Q: What is the starting design, and how does it sit on its target? The target is a cell wall beta-glucan synthesis protein from Botryosphaeriaceae: MYFPTTTLLTGLIASLAAVASAQSGNPITVPAAKQINPAGKPFDIKWEPTTDGKVSLTLWKGATTNLQNITNIAENIDNSGTYTWTPPKSLAKAADYAVKLDAADGSFQYSSQFEISEA

The binder is a nanobody: DVQLVESGGGLVQAGGSLRVSCAASGRTIGLEPMGWFRQAPGKEREFVAAIMRNFRNTYYADSVKGRFTISRDSAKNTVYLQMNSLKPEDTAVYYCAAVDPRRSGNVNEKDGYTYWGQGTQVTVSS

Computed backbone of the complex, before any changes:
Amino acid sequence: MYFPTTTLLTGLIASLAAVASAQSGNPITVPAAKQINPAGKPFDIKWEPTTDGKVSLTLWKGATTNLQNITNIAENIDNSGTYTWTPPKSLAKAADYAVKLDAADGSFQYSSQFEISEA
Amino acid sequence: DVQLVESGGGLVQAGGSLRVSCAASGRTIGLEPMGWFRQAPGKEREFVAAIMRNFRNTYYADSVKGRFTISRDSAKNTVYLQMNSLKPEDTAVYYCAAVDPRRSGNVNEKDGYTYWGQGTQVTVSS
């Protein structure tokens, strides 16, 4: 006696709800929000690489209504996820700095705001 | 509080050149990137070119690379699009656009742009 085994494989309907580009744009993880970095002392800028090609880093300051590019950090560097930067001693002490990353594919993003302190 | 005004559109024969301009006024500090999109009849608005303030980083749609050049005059808060070797397929309304300060995104994503001009018509006759 033989059983008809209809293994009803429930087609797993993976409703792909999350096709969000959650990590596009090389998310910057350092400097963290409110991180304090003395002028003249090196620290590592860190991000999670998500794009092919080179990246560029710039320093910005101010609120969204008065955001200003302050200086260039690095032009067209390898997208390794890290870059050691020494903030110039001439930078004003302030807590509203942000690093911007521009990628070769046209993606761009800002870090959280952080502080540059006196050395 | 930000206004973008395009100018320089017109009628040109295929193979010709045209330069369109975008003047920005108001709270323009921190607007980055600035770029150009275009919309032909019956089509969606598509990315053409964008420029970052730093390092003169420029970005182009594949369909215009080598023919179009975007540039910026920071002193006048003006962005230009030089269009050479024009084709009938380049016929469209050209829109200038800018991204709000501190926004993250991609230069080619129209939904990331906050400010738009009213557009300037470019018509390329065969």
């Amino acid at each position: 006696m033989y059983f008809p085994t209809t293994t009803l494989l429930t087609g797993l309907i993976a409703s792909l709800a999350a096709v969000a580009s959650a990590q596009s744009g090389n998310p910057i993880t350092v400097p963290a929000a409110k991180q304090i970095n003395p002028a003249g002392k090196p620290f590592d800028i860190k991000w999670e690489p998500t794009t092919d090609g080179k990246v560029s880093l710039t320093l910005w300051k101010g609120a969204t209504t008065n955001l200003q590019n302050i200086t260039n950090i690095a032009e067209n560097i390898d997208n390794s996820g890290t870059y050691t930067w020494t903030p110039p001693k001439s930078l004003a002490k302030a807590a509203d700095y942000a690093v911007k990353l521009d990628a070769a594919d046209g993606s761009f993003q800002y870090s959280s705001q952080f502080e540059i302190s006196e050395a | 509080d930000v206004q973008l005004v395009e100018s320089g559109g017109g009628l040109v024969q295929a193979g010709g050149s045209l330069r369109v301009s975008c003047a920005a006024s108001g709270r323009t500090i921190g607007l980055e990137p600035m770029g150009w999109f275009r919309q032909a009849p019956g089509k969606e608005r598509e990315f053409v070119a964008a420029i970052m303030r730093n390092f003169r980083n420029t970005y182009y749609a594949d369909s215009v690379k080598g023919r179009f050049t975007i540039s910026r005059d920071s002193a006048k808060n003006t962005v230009y699009l030089q269009m050479n070797s024009l084709k009938p397929e380049d016929t469209a309304v050209y829109y200038c656009a800018a991204v709000d300060p501190r926004r993250s995104g991609n230069v080619n994503e129209k939904d990331g742009y906050t400010y738009w001009g009213q557009g300037t018509q470019v018509t390329v006759s065969s």

A: All structures and binding effects here are computed predictions, not measurements. Numbering is sequential along each chain, with no antibody scheme.

In CDR3, the backbones of G105 and V107 pair with target F108 and G106, while the binder's P33, M52 and V99 also gather around that phenylalanine. In CDR2, N54 hydrogen-bonds to target N69 and N72, and F55 lies across the neighbouring strands. In CDR1, E32 forms a salt bridge with target K100.

Q: Does mutating the binder with I29->V/F55->P leave binding intact?

A: No, it severely impairs predicted binding, and no reliable pose emerges. I29 only grazes the target, but F55 covers target S56, T58, N72, A74 and E75. Proline removes that aromatic surface and constrains the backbone, making it the likelier cause.

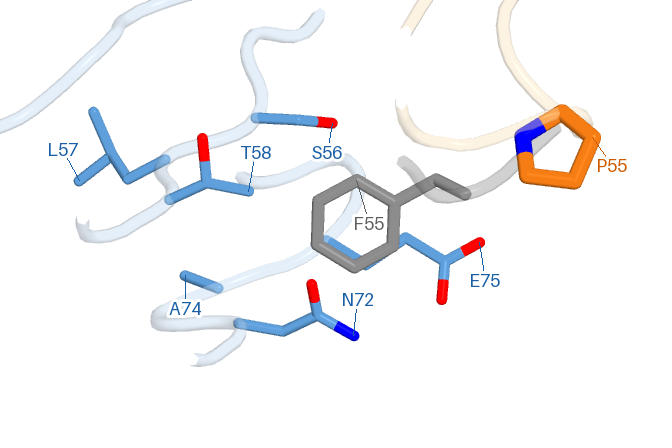
F55->P overlaid on the earlier pose near target T58, N72 and E75, with the old side chain gray, the new one orange and target residues blue. Each close-up shows one of several predicted models, with close polar atoms joined by dashes; a bond that most other predictions lack is treated as absent in the text.

Q: Does E32->M/R102->Y/R103->L weaken or strengthen the grip?

A: It greatly weakens the modelled grip, leaving the binder's placement uncertain. Methionine cannot keep the salt bridge to target K100. The variant also replaces R102, which rests against target T64, L67, Y110 and Q113, and the marginally involved R103, so the blame cannot be assigned.

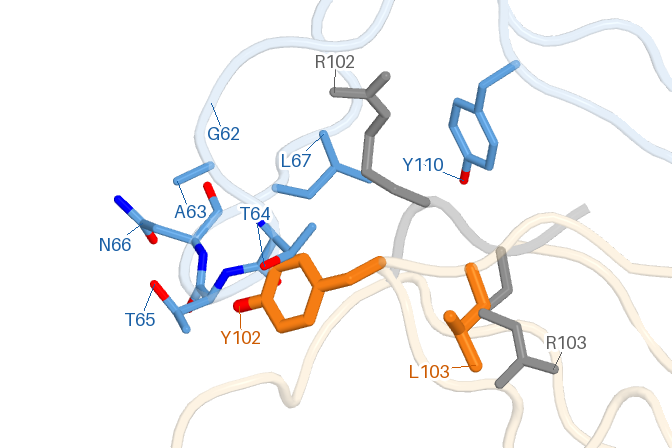
R102->Y/R103->L overlaid on the earlier pose near target T64, L67 and Y110.

Q: Is R27->Q/N54->Y/V107->Q an improvement?

A: No, it is a large predicted regression, with no dependable pose. Tyrosine may be too bulky where N54 bonds to target N69 and N72, and glutamine puts a polar group where V107 meets target F108. R27, which leans on target T65, could matter too.

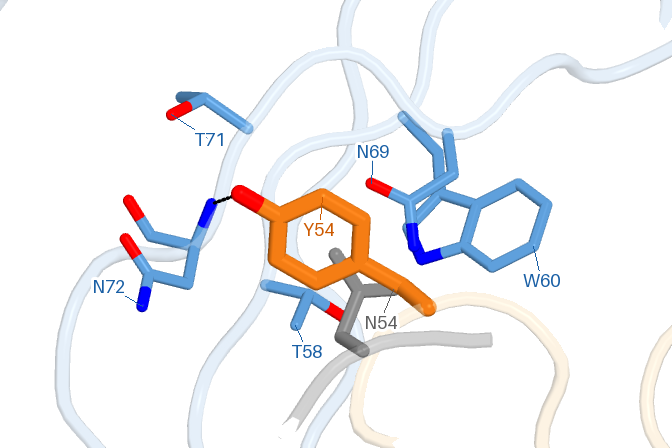
N54->Y beside target T58, N69 and N72.

Q: Does binding survive P101->I/R102->N/S104->V?

A: No, it is expected to suffer badly, and the binder finds no convincing position. In the incumbent, P101 and R102 both lie against target T64 and L67, and S104 hydrogen-bonds to the backbone of target Y110. Changing three closely spaced residues may reshape this stretch of CDR3.

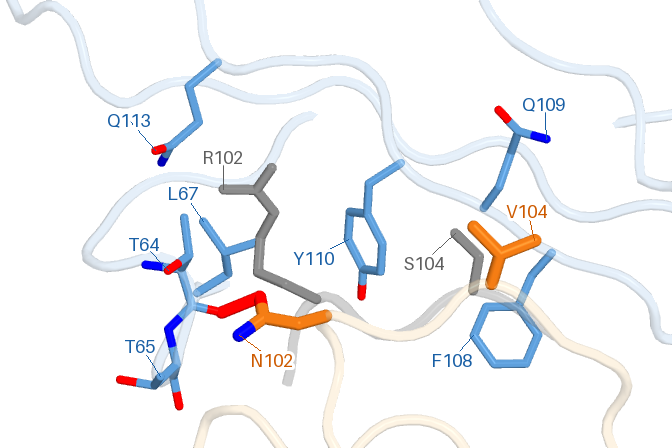
R102->N/S104->V beside target T64, L67, Q109 and Y110.

Q: Is the hold weaker or stronger with N54->A/G105->H?

A: Far weaker in the prediction, with no trustworthy pose. Alanine cannot make the hydrogen bonds of the N54 amide, and histidine adds bulk where G105 pairs closely with the backbone of target F108. Either could be responsible.

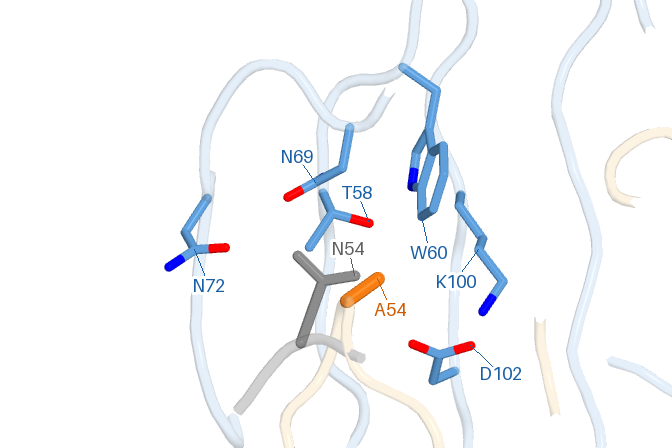
N54->A overlaid on the earlier pose near target T58, N69 and N72.

Q: Does Y59->G/R102->G improve binding?

A: No, computed binding falls sharply. Without Y59, the binder loses a hydrogen bond to the backbone of target A103 and contact with target G106. G102 gives up the arginine's broad contacts, though its backbone bonds to target Y110. V99 also parts from target F108.

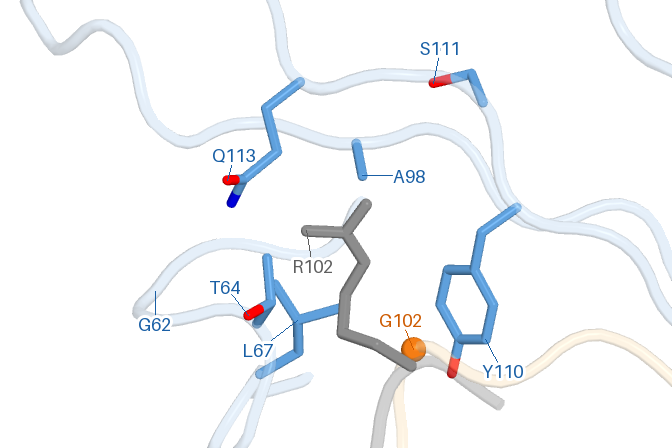
R102->G beside target T64, L67, Y110 and Q113.

Q: Does I29->S/R102->G leave binding intact?

A: Yes, and predicted binding improves, so this variant becomes the incumbent. S29 hydrogen-bonds to target Q68, and the G102 backbone again bonds to target Y110. Y59 gains contact with target A104, and P101 with target W60. Neither mutation earns sole credit, but since glycine is tolerated here, losing Y59 probably explains the previous result.

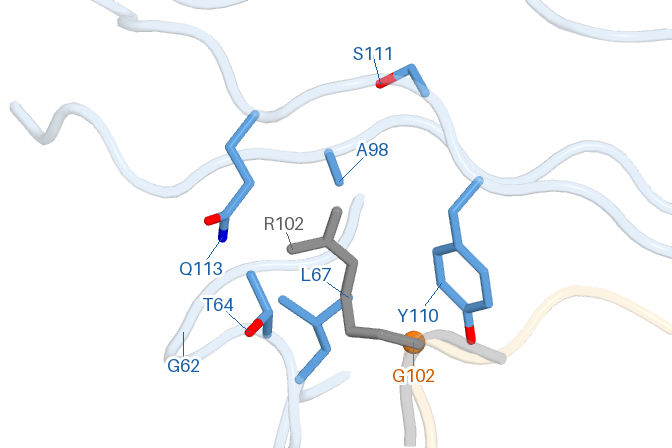
R102->G among target T64, L67, Y110 and S111.

Q: Does G102->I/N106->Y loosen or tighten the grip?

A: It loosens the modelled grip. I102 touches target T64, L67 and Y110, but glycine's backbone bond disappears and P101 leaves target W60. Y106 reaches target S24 and G25 while giving up the hydrogen bond to the backbone of target D105. The new contacts apparently do not repay those lost.

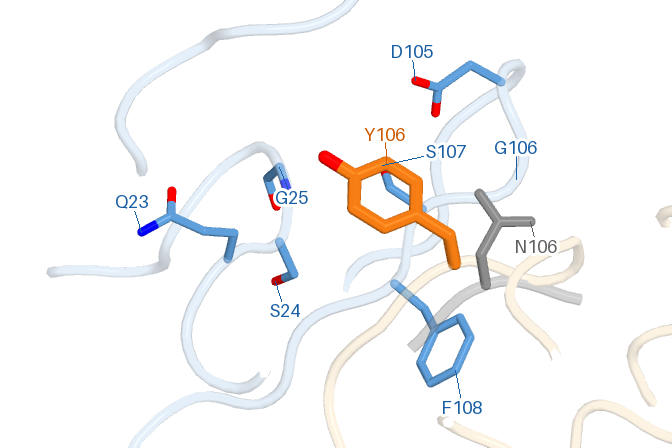
N106->Y beside target S24, G25, D105 and S107.

Q: Does E32->D/S104->E represent an improvement?

A: Yes, a predicted improvement, and both mutations carry forward. The shorter D32 keeps the salt bridge to target K100 and the contact with target W60, and remains near the like-charged target D102. E104 rests on target Q109 without serine's hydrogen bonds. These contacts do not explain the gain.

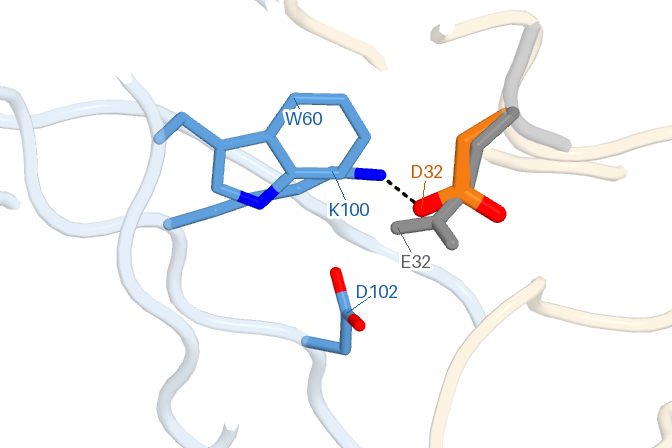
E32->D beside target W60, K100 and D102.

Q: Is binding preserved with S29->I/R53->H?

A: Yes, it is essentially untouched in the prediction, and the incumbent stays. Histidine lies against target W60 and N69, as arginine does. In this comparison both serine and isoleucine merely brush target Q68, suggesting that the S29 hydrogen bond is marginal.

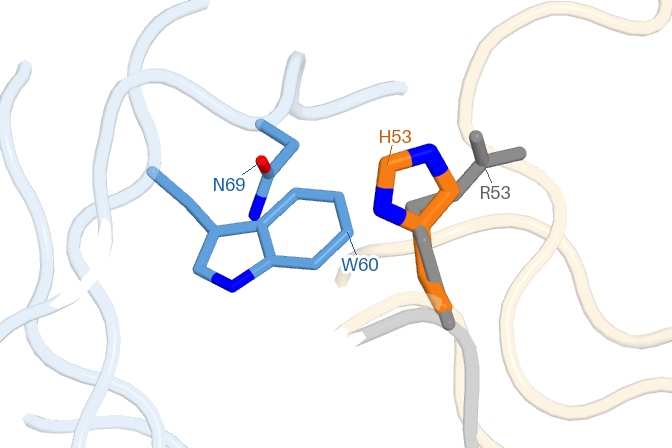
R53->H beside target W60 and N69.

Q: Does G30->V/G105->R weaken or strengthen the hold?

A: It is predicted to weaken it greatly. V30 only skims target N66, L67 and Q68, while R105 keeps the backbone bond to target F108 and adds contact with it. The contacts offer no clear cause, though replacing two glycines may strain the loops.

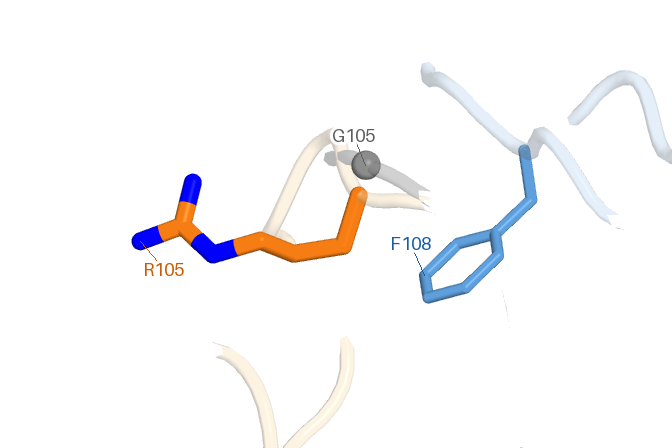
G105->R beside target F108.

Q: Does D32->K/N106->Y make a better binder?

A: No, a much poorer one is expected, and no pose is credible. Lysine puts a positive charge next to target K100, plausibly turning a salt bridge into repulsion. N106->Y also appears in an earlier losing variant, so it may share the blame.

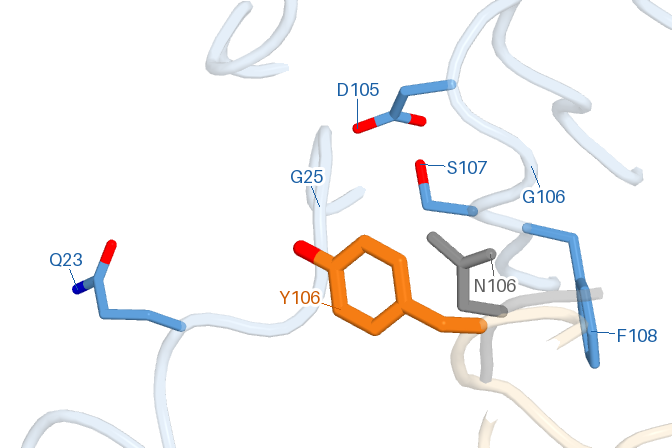
N106->Y near target D105, G106 and S107.

Q: Does G30->S/P101->A/K110->A leave binding intact?

A: Yes, and modelled binding improves, making this the incumbent. S30 hydrogen-bonds to target N66, as R27 now does. A101 nestles against target W60 and L67 and pairs with the latter's backbone, perhaps because alanine has the backbone NH that proline lacks. Binder position 110 has no lasting contact before or after. The individual contributions are unresolved.

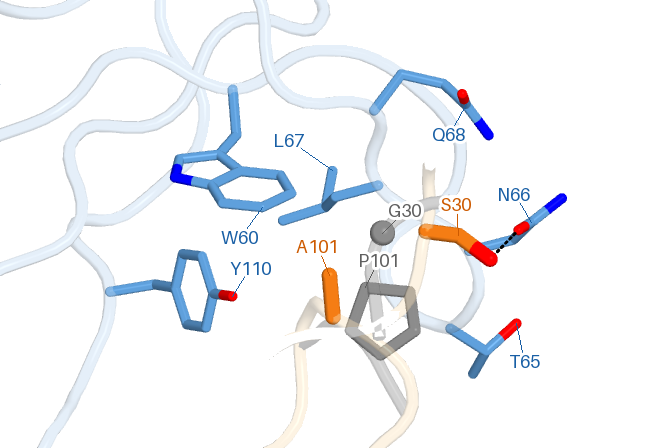
P101->A/G30->S beside target W60, N66 and L67.

Q: Is the grip weaker or stronger with F55->Y/A101->T?

A: Weaker, by prediction. Y55 keeps the ring's contacts and adds hydrogen bonds to the backbone of target I73, A74 and E75. T101 still bonds to target L67, but no longer backbone to backbone, and R53 leaves target N69. Losing that pairing, or stripping water from the new hydroxyls, may outweigh the additions.

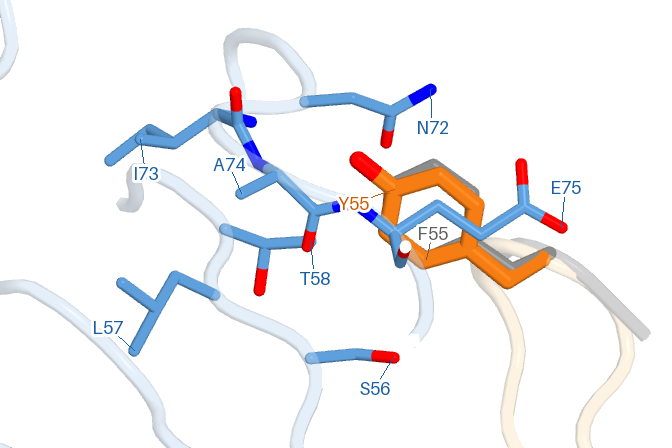
F55->Y near target I73, A74 and E75, with the old binder overlaid on the new pose.

Q: Is N54->V/D100->Q an improvement?

A: No, a computed regression. Valine touches target T58 and N69 but cannot reproduce asparagine's hydrogen bonds to target N69 and N72, and R53 again loses contact with target N69. Q100 gains a bond to the backbone of target T65, which seems insufficient compensation.

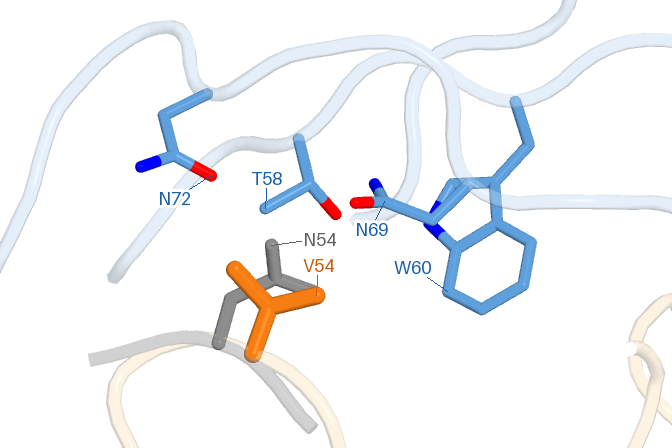
N54->V beside target T58, N69 and N72.

Q: Does binding hold up under F55->L/N106->S/D111->T?

A: No, predicted binding is impaired. Leucine retains target T58, N72 and E75 but misses target S56 and A74. S106 loses the bond to target D105 and hardly reaches the surface, while binder position 111 stays uninvolved. Reduced coverage by the two smaller side chains is a plausible cause.

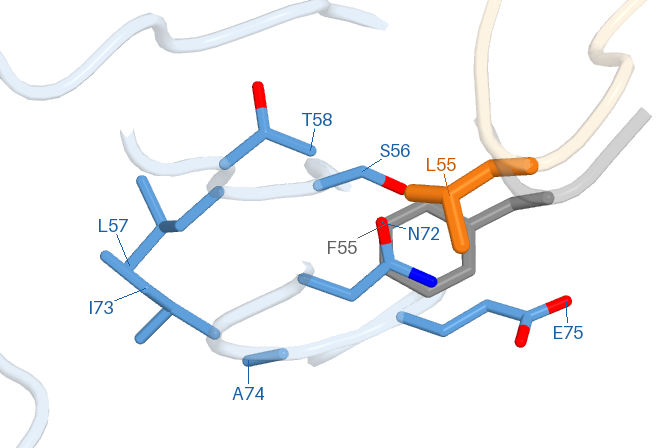
F55->L beside target S56, T58, N72 and A74.

Q: Which design comes out best overall?

A: The one carrying I29->S/G30->S/E32->D/P101->A/R102->G/S104->E/K110->A. It is predicted to bind far better than the start, with a confidently modelled interface. Its sequence is: DVQLVESGGGLVQAGGSLRVSCAASGRTSSLDPMGWFRQAPGKEREFVAAIMRNFRNTYYADSVKGRFTISRDSAKNTVYLQMNSLKPEDTAVYYCAAVDAGREGNVNEADGYTYWGQGTQVTVSS

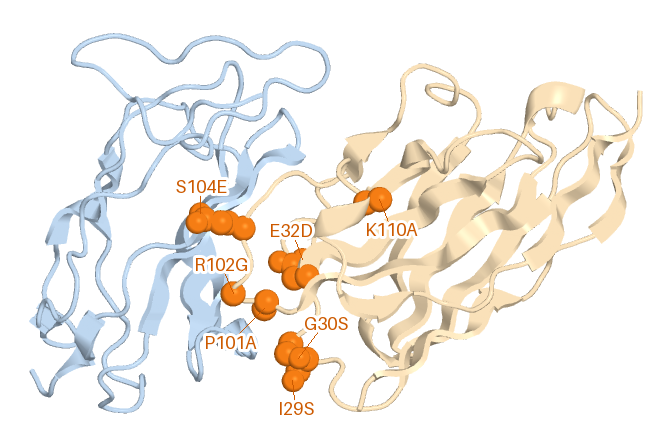
The whole final complex, with the target pale blue, the binder pale orange and side chains that differ from the start as orange spheres.

Q: What does this target want from a binder?

A: Every variant combines mutations, so preferences at single positions are inferences. The predictions favor a CDR3 that brings its backbone close: alanine at 101 against target L67, glycine at 102 by target Y110, and G105 and V107 paired with target F108 and G106. Nonpolar P33, M52 and V99 surround target F108, though no variant tests them.

They also favor phenylalanine at 55 across the target's strands, tyrosine at 59 and asparagines at 54 and 106 for hydrogen bonding, and an acid at 32 facing target K100. Serine at 30 suits target N66, while binder positions 29 and 53 appear more tolerant.

The predictions argue against reversing the charge at 32, shrinking the aromatic residues or crowding position 105, and against assuming that extra contacts will improve predicted binding.